A binder to this site on bacterial serine O-acetyltransferase faced a mixed chemical surface. Loops and a helical stretch presented nonpolar side chains among charged groups and backbone amides, so covering the former risked stripping water from the latter without compensation. All structures and binding effects described here were computed, and none of the binders was made or assayed.

The target sequence was: MDKSVLFAHHGRGCTIVASKICENVVIFQNVSIGANLKYNKINAEWENVGNPIIARNVIIADGAKILGPIIIGENSVIGAGSIITKNIPANSVAYGVNQFKPKDENYDFIFNSNMINPQEIIEVNKKLVAKFNERNKTI

The starting minibinder, of 89 residues, was: SLSPYAVTEEDENLSEDELAYKAYFILDAMVDNIEKDKKAVKELKKDFKKALKILAKKLSEEEFLQNVAMIFKALSKEDTKKVLKVLEQ

Modelled complex:
């Protein structure tokens, strides 16, 4: 997992098992990333055929489930509560069950790479650390 | 036993999503072996080309290019440069 990955709300309610999570990925609360088990009828066993790959600059919204041997393409947004078990192309918005469409080119503020760049991530993390340290000073 | 990266005739039955996923791991294995094992890289290059050939049969030209971009963009920029040098040879 790249060190620039940001867990919104301290990763509350997340279960994350991925083959790779690339730089500048933002993960909201209650996100599940993991296997999508495959049943082998020949030997009557459940098989894990791979965990997801999350490309750079992906945003994964609250409650999304990303499961199985799939690639989430760069700069894509995985919508809140969506269930994704298929590859999502780059520069897409995913929603519902395996639905996706190209990102709106005029939708700058959520999908603008400047909002997710390493310097902004560092500044947000400094604020979170400072807030945590202020709470601990009341001893 | 067979290499987990080997691409065979049975892989023609994989979905486009499964093939793209396997193709990514072939590239990832190339990155790991570029400076360690030239013979392994040569075999992985052959398997990657086989995987792309199968994808090209299953997809429209536009869908194929989207999948190729998705596969390469899952690598870092530095690793992408390394792999492209190998594939050009």
């Amino acid at each position: 997992m790249d060190k620039s990955v940001l867990f919104a709300h301290h990763g509350r309610g997340c279960t994350i098992v991925a083959s790779k999570i690339c730089e500048n990925v933002v993960i909201f609360q209650n996100v599940s990333i993991g296997a999508n088990l495959k049943y082998n009828k020949i030997n009557a066993e459940w098989e894990n055929v791979g965990n997801p790959i999350i490309a750079r600059n992906v945003i994964i919204a609250d409650g999304a489930k990303i499961l199985g041997p799939i690639i989430i393409g760069e700069n894509s947004v995985i919508g809140a509560g969506s269930i994704i078990t298929k590859n999502i192309p780059a520069n897409s918005v995913a929603y519902g069950v395996n639905q996706f469409k190209p990102k709106d080119e005029n939708y700058d503020f959520i999908f603008n790479s400047n909002m997710i760049n390493p310097q902004e991530i560092i500044e947000v993390n400094k604020k979170l650390v400072a807030k945590f340290n202020e709470r601990n000073k009341t001893i | 036993s067979l290499s987990p990266y080997a691409v065979t005739e049975e892989d023609e039955n994989l979905s486009e999503d499964e093939l793209a996923y396997k193709a990514y791991f072939i590239l990832d294995a190339m990155v790991d072996n570029i400076e360690k094992d030239k013979k392994a890289v040569k075999e992985l290059k052959k398997d990657f080309k086989k995987a792309l050939k199968i994808l090209a049969k299953k997809l429209s030209e536009e869908e194929f290019l989207q999948n190729v971009a998705m596969i390469f963009k899952a690598l870092s920029k530095e690793d992408t440069k390394k792999v492209l040098k190998v594939l050009e040879q």

Each variant was built on the running best, initially the starting design, and compared with it. All substitutions were in the binder.

## Variant 1: Y21→N

Binder Y21, in helix 2, hydrogen-bonded to target S19 and the N51 backbone, and lay against target G50, N51, I53, P69 and I70. With asparagine there, predicted binding was reduced. No reliable pose emerged, but the short amide probably could not cover the surface that the ring had.

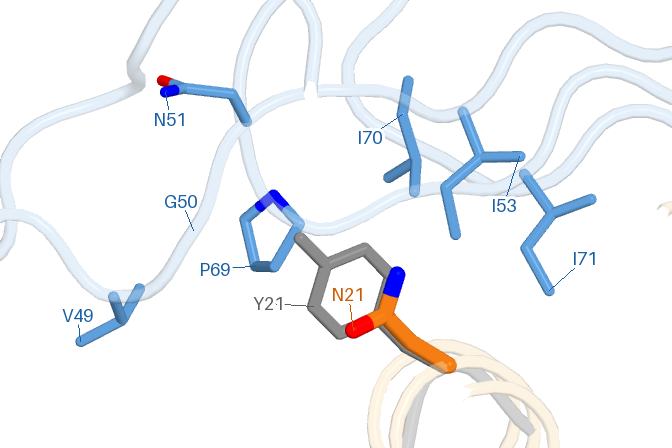
Y21→N is overlaid on the earlier pose, with the old side chain gray, the new one orange, and target residues including N51, I53 and P69 blue. These views use one predicted model apiece and draw its polar contacts as dashes; the description keeps to bonds found in a majority of the models.

## Variant 2: Y21→F

Phenylalanine kept the ring at the same position but removed its hydrogen-bonding hydroxyl. Computed binding fell sharply, and the binder could not be placed confidently. The hydroxyl therefore seemed important, although the contacts did not explain why phenylalanine fared worse than asparagine.

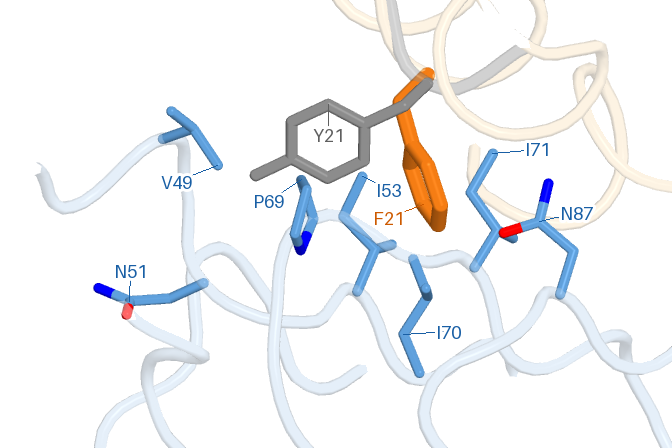
Y21→F is overlaid on the earlier pose near target N51, I53 and I70.

## Variant 3: Y24→L and A74→Y

Binder Y24, in helix 2, hydrogen-bonded to target K20 and touched target I53, while binder A74, in helix 4, bonded to the same lysine through the backbone. The variant was predicted to bind far worse. Its pose was uncertain, and either loss of the ring at 24 or crowding at 74 could have been responsible.

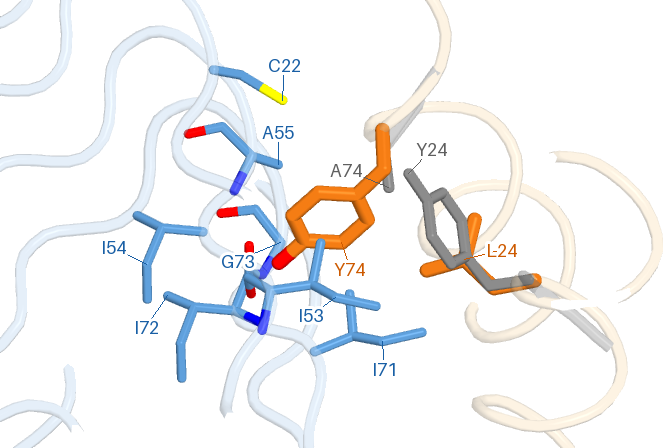
A74→Y and Y24→L are overlaid on the earlier pose near target C22, I53 and A55.

## Variant 4: S76→E

Binder S76, in a loop, only grazed target K20 and R56. Glutamate left predicted binding essentially unchanged and was not kept. Binder K77 gained contact with target R56, but the new carboxylate formed no salt bridge and probably remained mostly in water.

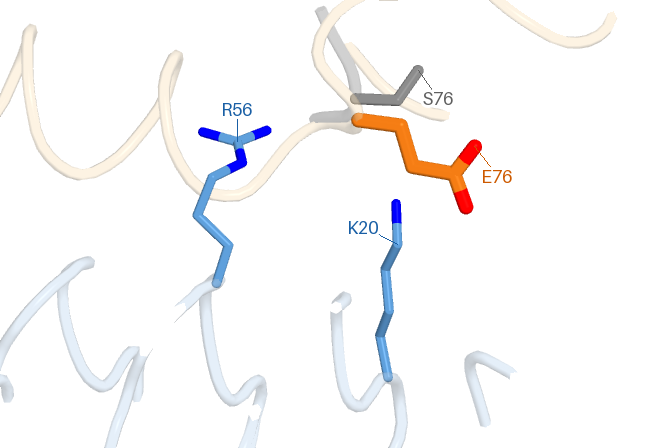
S76→E is shown with target K20 and R56.

## Variant 5: Y24→F and K73→A

This pair removed the hydroxyl of binder Y24, a partner of target K20, and truncated binder K73 in helix 4, which touched target E74 and made a backbone hydrogen bond to target R56. It was predicted to be harmless but was not adopted. A73 preserved the lysine's contacts and F24 still met target I53. The bond from position 24 to target K20 was lost, as was binder Y21's packing against target N51, and both appeared dispensable.

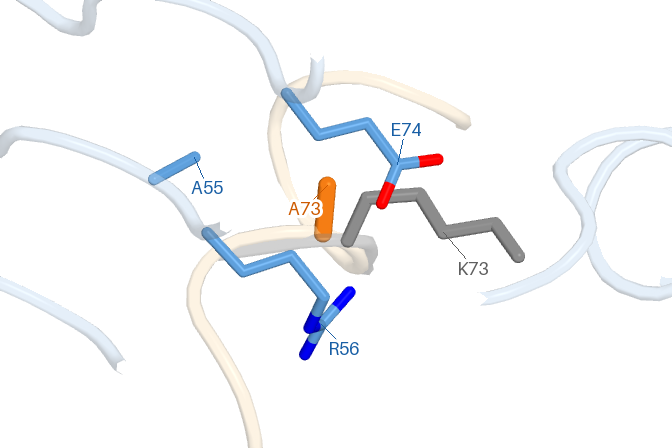
K73→A is shown near target R56 and E74, with the old binder overlaid on the new pose.

## Variant 6: A20→Y and F25→T

In helix 2, binder A20 lay at the fringe of target I71 and N87, and binder F25 rested on target I53. The substitutions were strongly disfavored by the calculation. No dependable pose was available to distinguish crowding by tyrosine from the loss of nonpolar cover over the isoleucine.

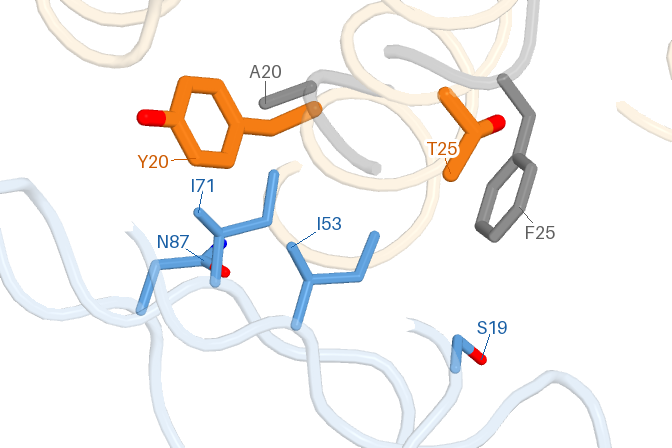
A20→Y and F25→T are shown with target S19, I53, I71 and N87.

## Variant 7: D17→E and E18→F

Binder D17, in helix 2, held target N87 through side-chain and backbone hydrogen bonds, and its neighbor E18 formed a salt bridge with target K38. Predicted binding was greatly reduced, and the arrangement of the complex was unresolved. An extra methylene at 17 may have misaligned the hydrogen bonds, though that substitution was not isolated.

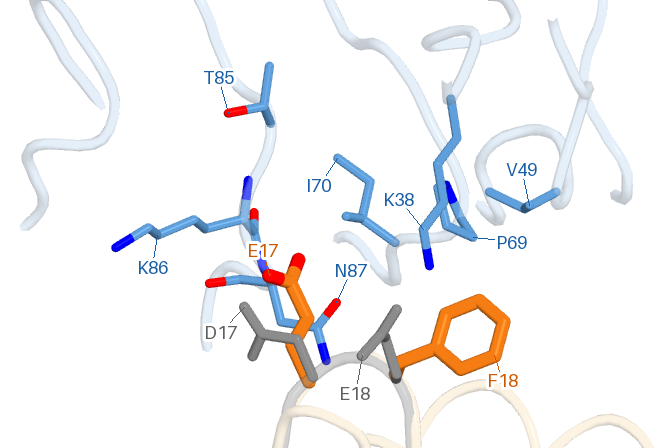
D17→E and E18→F are overlaid on the earlier pose near target K38, K86 and N87.

## Variant 8: K73→S

Serine replaced binder K73, which lay against target E74 and shared a backbone hydrogen bond with target R56. The variant was predicted to bind far better and became the running best. S73 kept those contacts and added a hydrogen bond to the target E74 backbone; the pose shifted, and binder M70 reached target P89. Since alanine had brought no gain alongside Y24→F, the small hydroxyl probably mattered more than removal of the lysine.

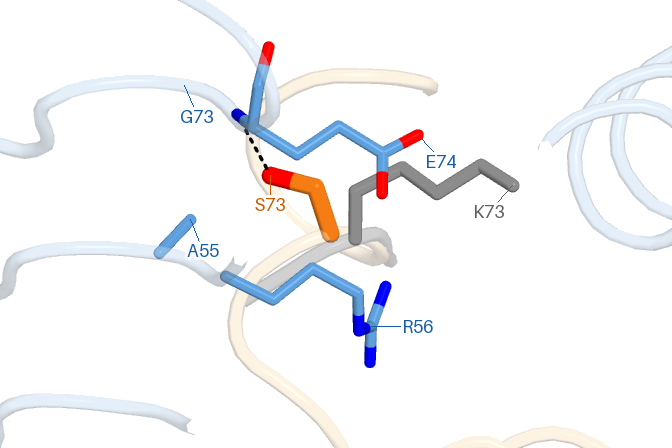
K73→S is shown near target R56, G73 and E74, with the old binder overlaid on the new pose.

## Variant 9: E18→Q

In the shifted pose, binder E18 had only marginal contact with target K38. Computed binding stayed about level with glutamine, and E18 was retained. Q18 found no lasting partner, suggesting that charge here contributed little.

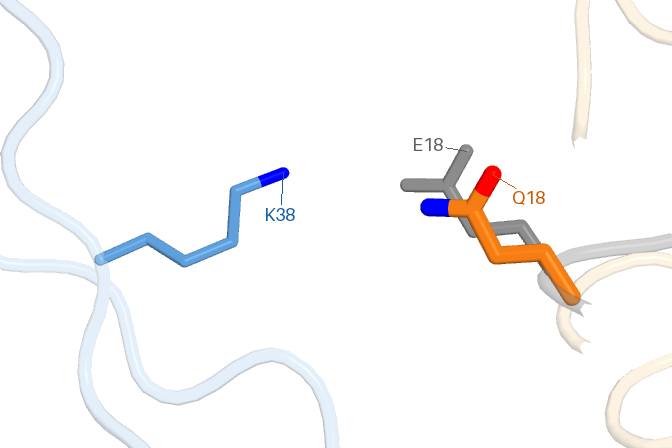
E18→Q is shown with target K38.

## Variant 10: F48→Y and L75→I

Binder F48, in helix 3, had no persistent target contact, and binder L75, in a loop, made a backbone hydrogen bond to target R56. Predicted binding was improved, and both substitutions entered the running best. Y48 hydrogen-bonded to target N125 and met target L128, while I75 kept the backbone bond. The pose moved again, bringing binder K49 and L52 against the target helix. These contacts pointed to tyrosine as the likelier cause, but neither substitution was tried alone.

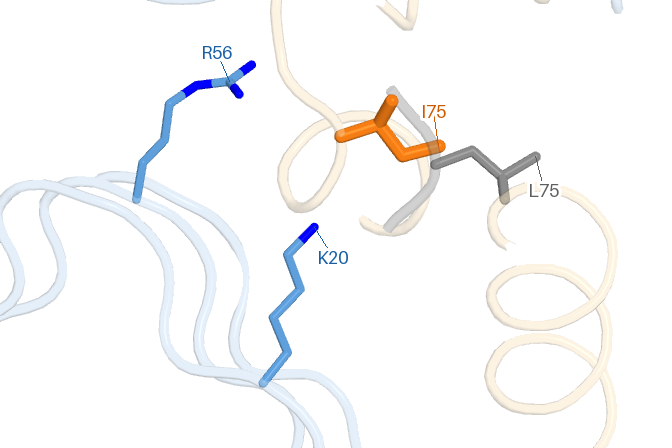
L75→I is shown with target K20 and R56.

## Variant 11: D17→L and E61→L

Leucines replaced binder D17, the partner of target N87, and binder E61 in helix 4, which now formed a salt bridge with target K126 and touched target F132. Computed binding went down steeply. L17 lay against target P69, I70 and K86, and L61 against target K126 and F132. Nonpolar contact apparently could not repay the lost hydrogen bonds and salt bridge, whose separate costs were unknown.

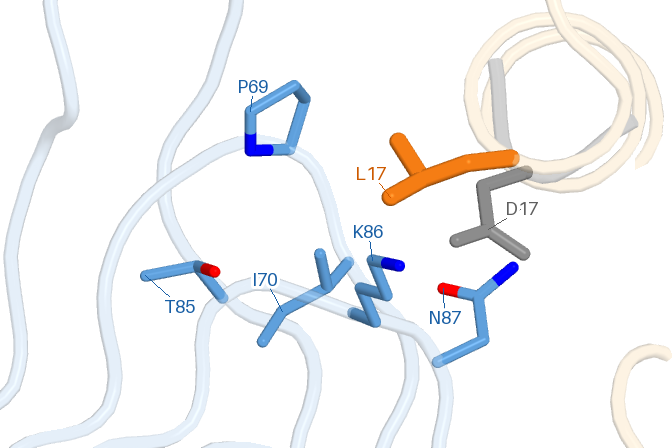
D17→L is shown with target P69, I70, K86 and N87.

## Variant 12: E61→L and A74→Y

Binder E61, paired with target K126, was changed together with binder A74, which sat against target A55 and made a backbone bond to target K20. The combination was predicted to be very harmful. The salt bridge disappeared, Y74 only skimmed the target, and binder S73 lost its bond to the target E74 backbone. The bulky ring may have pushed this segment away, although E61→L could also have contributed.

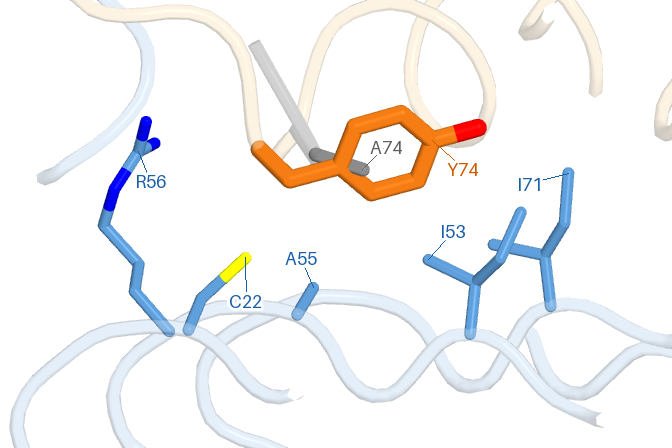
A74→Y is shown with target C22, A55 and R56.

## Variant 13: L65→E

Binder L65, in helix 4, nestled against target I110, I122 and K126. The glutamate variant was predicted to bind worse. It gained a salt bridge to target K126 and some packing along the target helix, but binder positions 65 and 69 lost target I110, and binder Q66 lost target F109. A charge seemed a poor exchange for covering this nonpolar patch.

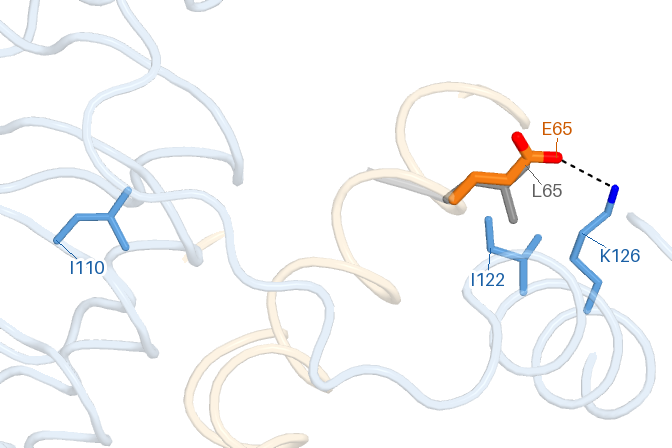
L65→E is shown with target I110, I122 and K126.

## Variant 14: S76→W

Binder S76 now only brushed target R56. Tryptophan made no appreciable difference to predicted binding and was not carried forward. It reached target D2, K20, C22 and E23, and binder K77 met target R56, but a ring laid over largely charged surface presumably offered little net benefit.

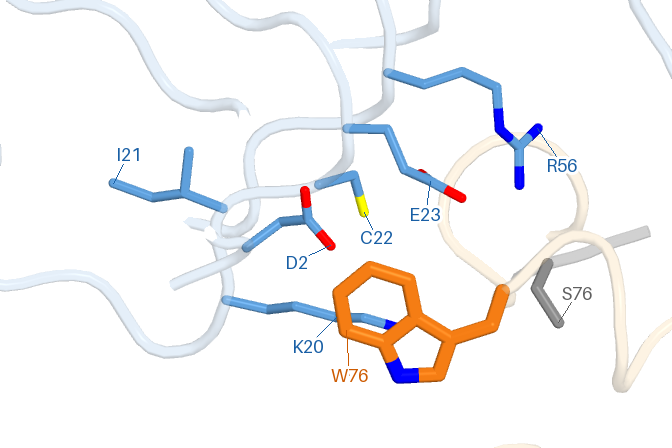
S76→W is shown with target D2, K20, C22 and E23.

## Variant 15: D17→N

Binder D17, hydrogen-bonded to target N87, was exchanged for its neutral amide. Predicted binding was about unchanged, and aspartate stayed. N17 reproduced the hydrogen bonds and touched target K86, while binder Y21 regained packing against target N51. Length and hydrogen-bond geometry thus seemed to matter more than charge.

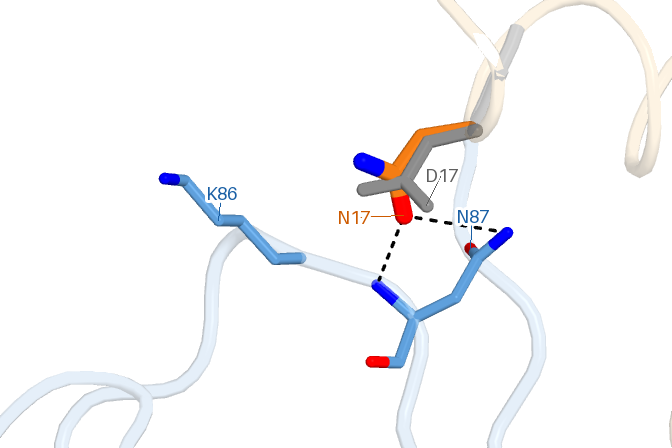
D17→N is shown with target K86 and N87.

## Variant 16: F64→M

Binder F64, in helix 4, contacted target V129 and F132. Methionine was predicted to be harmless, though it was not adopted. M64 made no stable contact, and binder L52 replaced binder A56 against target V129, a rearrangement that may have compensated.

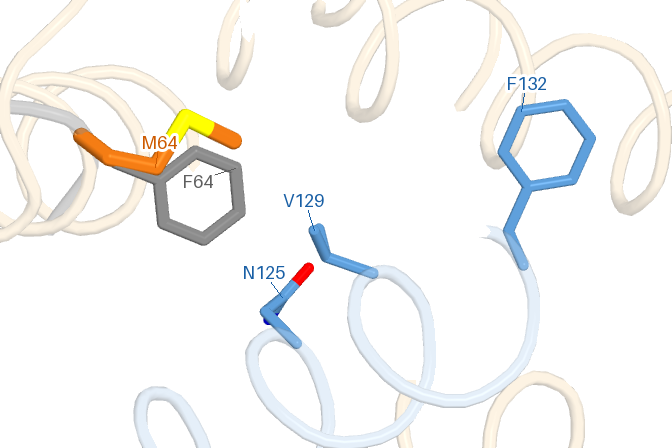
F64→M is shown with target N125, V129 and F132.

## Variant 17: Y21→H and S73→A

Binder Y21 hydrogen-bonded to target S19 and the N51 backbone, and binder S73 to the target E74 backbone. The variant was predicted to bind much worse. H21 kept the ring packing and the bond to target N51 but not that to S19, and A73 lost target E74. Binder D17 also lost its backbone bond to target N87. Both missing hydroxyls plausibly contributed, in line with the single substitutions at these positions.

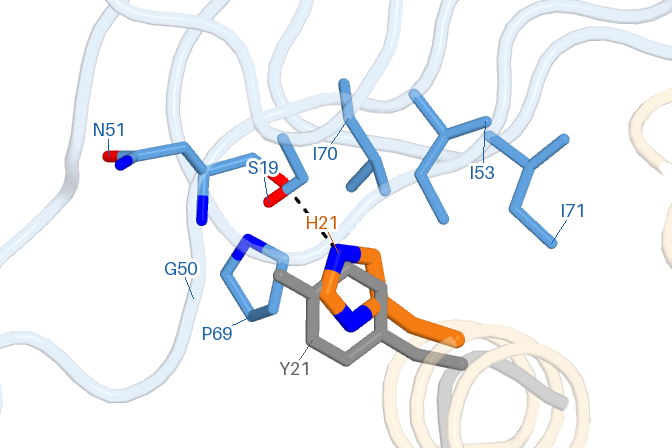
Y21→H is shown with target S19, N51, I53 and P69.

## Variant 18: A20→M and S73→N

Binder A20 scarcely reached target I71 and N87, whereas binder S73 engaged target R56 and E74. The pair was heavily disfavored by the calculation. M20 gained no firm contact, and N73 still bonded to target E74, but the backbone bonds from binder 73 to target R56 and from binder D17 to target N87 were lost. Either larger side chain might have disturbed the close fit.

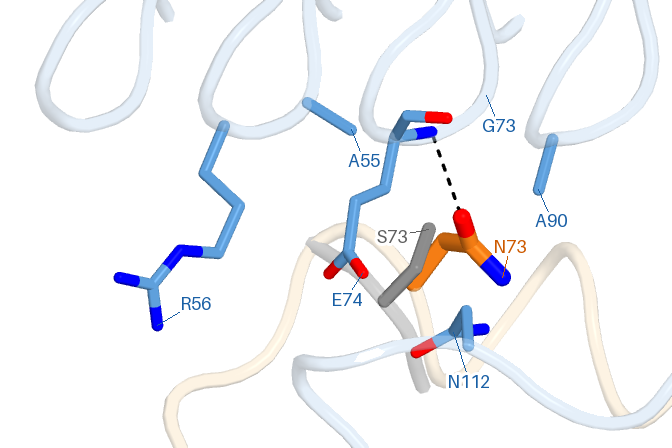
S73→N is shown with target R56, G73 and E74.

## Variant 19: A56→W

Binder A56, in helix 3, touched target V129, K131 and F132 and made a backbone hydrogen bond to that lysine. With tryptophan, computed binding went down. Only the contact with target V129 survived, suggesting that the indole was too large to let the helices approach closely.

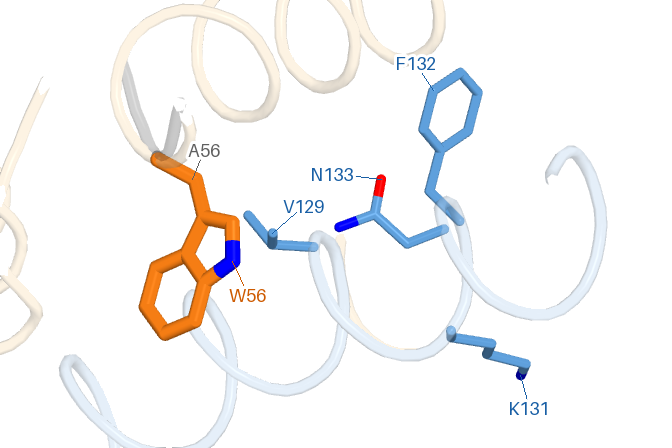
A56→W is shown with target V129, K131 and F132.

## The resulting design and the target's preferences

The best design overall was variant 10, which carried F48→Y, K73→S and L75→I and was predicted to bind far better than the start, with a confidently modelled interface.

Its sequence was: SLSPYAVTEEDENLSEDELAYKAYFILDAMVDNIEKDKKAVKELKKDYKKALKILAKKLSEEEFLQNVAMIFSAISKEDTKKVLKVLEQ

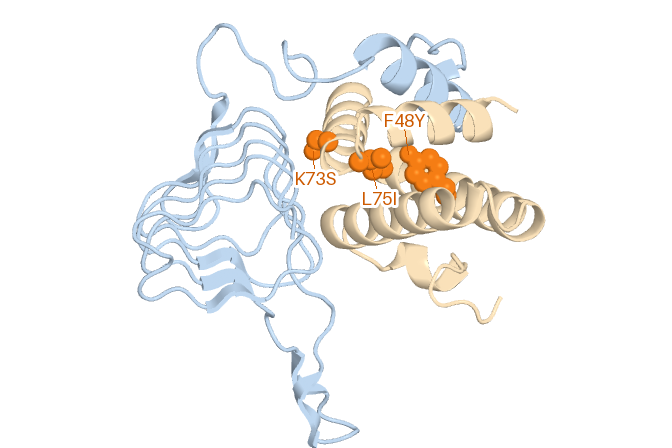
The final complex is shown with the target pale blue, the binder pale orange, and the side chains that differ from the start as orange spheres.

Against the target's loops, the predictions favored precisely sized polar groups on the binder: aspartate or asparagine at 17 for target N87, tyrosine at 21 for target S19, N51 and the adjoining nonpolar surface, and serine at 73 for the target E74 backbone. Aromatic rings at binder 24 and 25 covered target I53, though the evidence for them came from paired substitutions.

Along the target's helix, the predictions favored leucine at binder 65 and alanine at 56 and, less certainly, tyrosine at 48 for target N125 and glutamate at 61 for target K126. Binder positions 18, 64 and 76 tolerated the changes tried without benefit. The calculations argued against removing the hydroxyls at 21 and 73, placing a negative charge at 65, and adding bulk at 56 or, probably, at 20 and 74.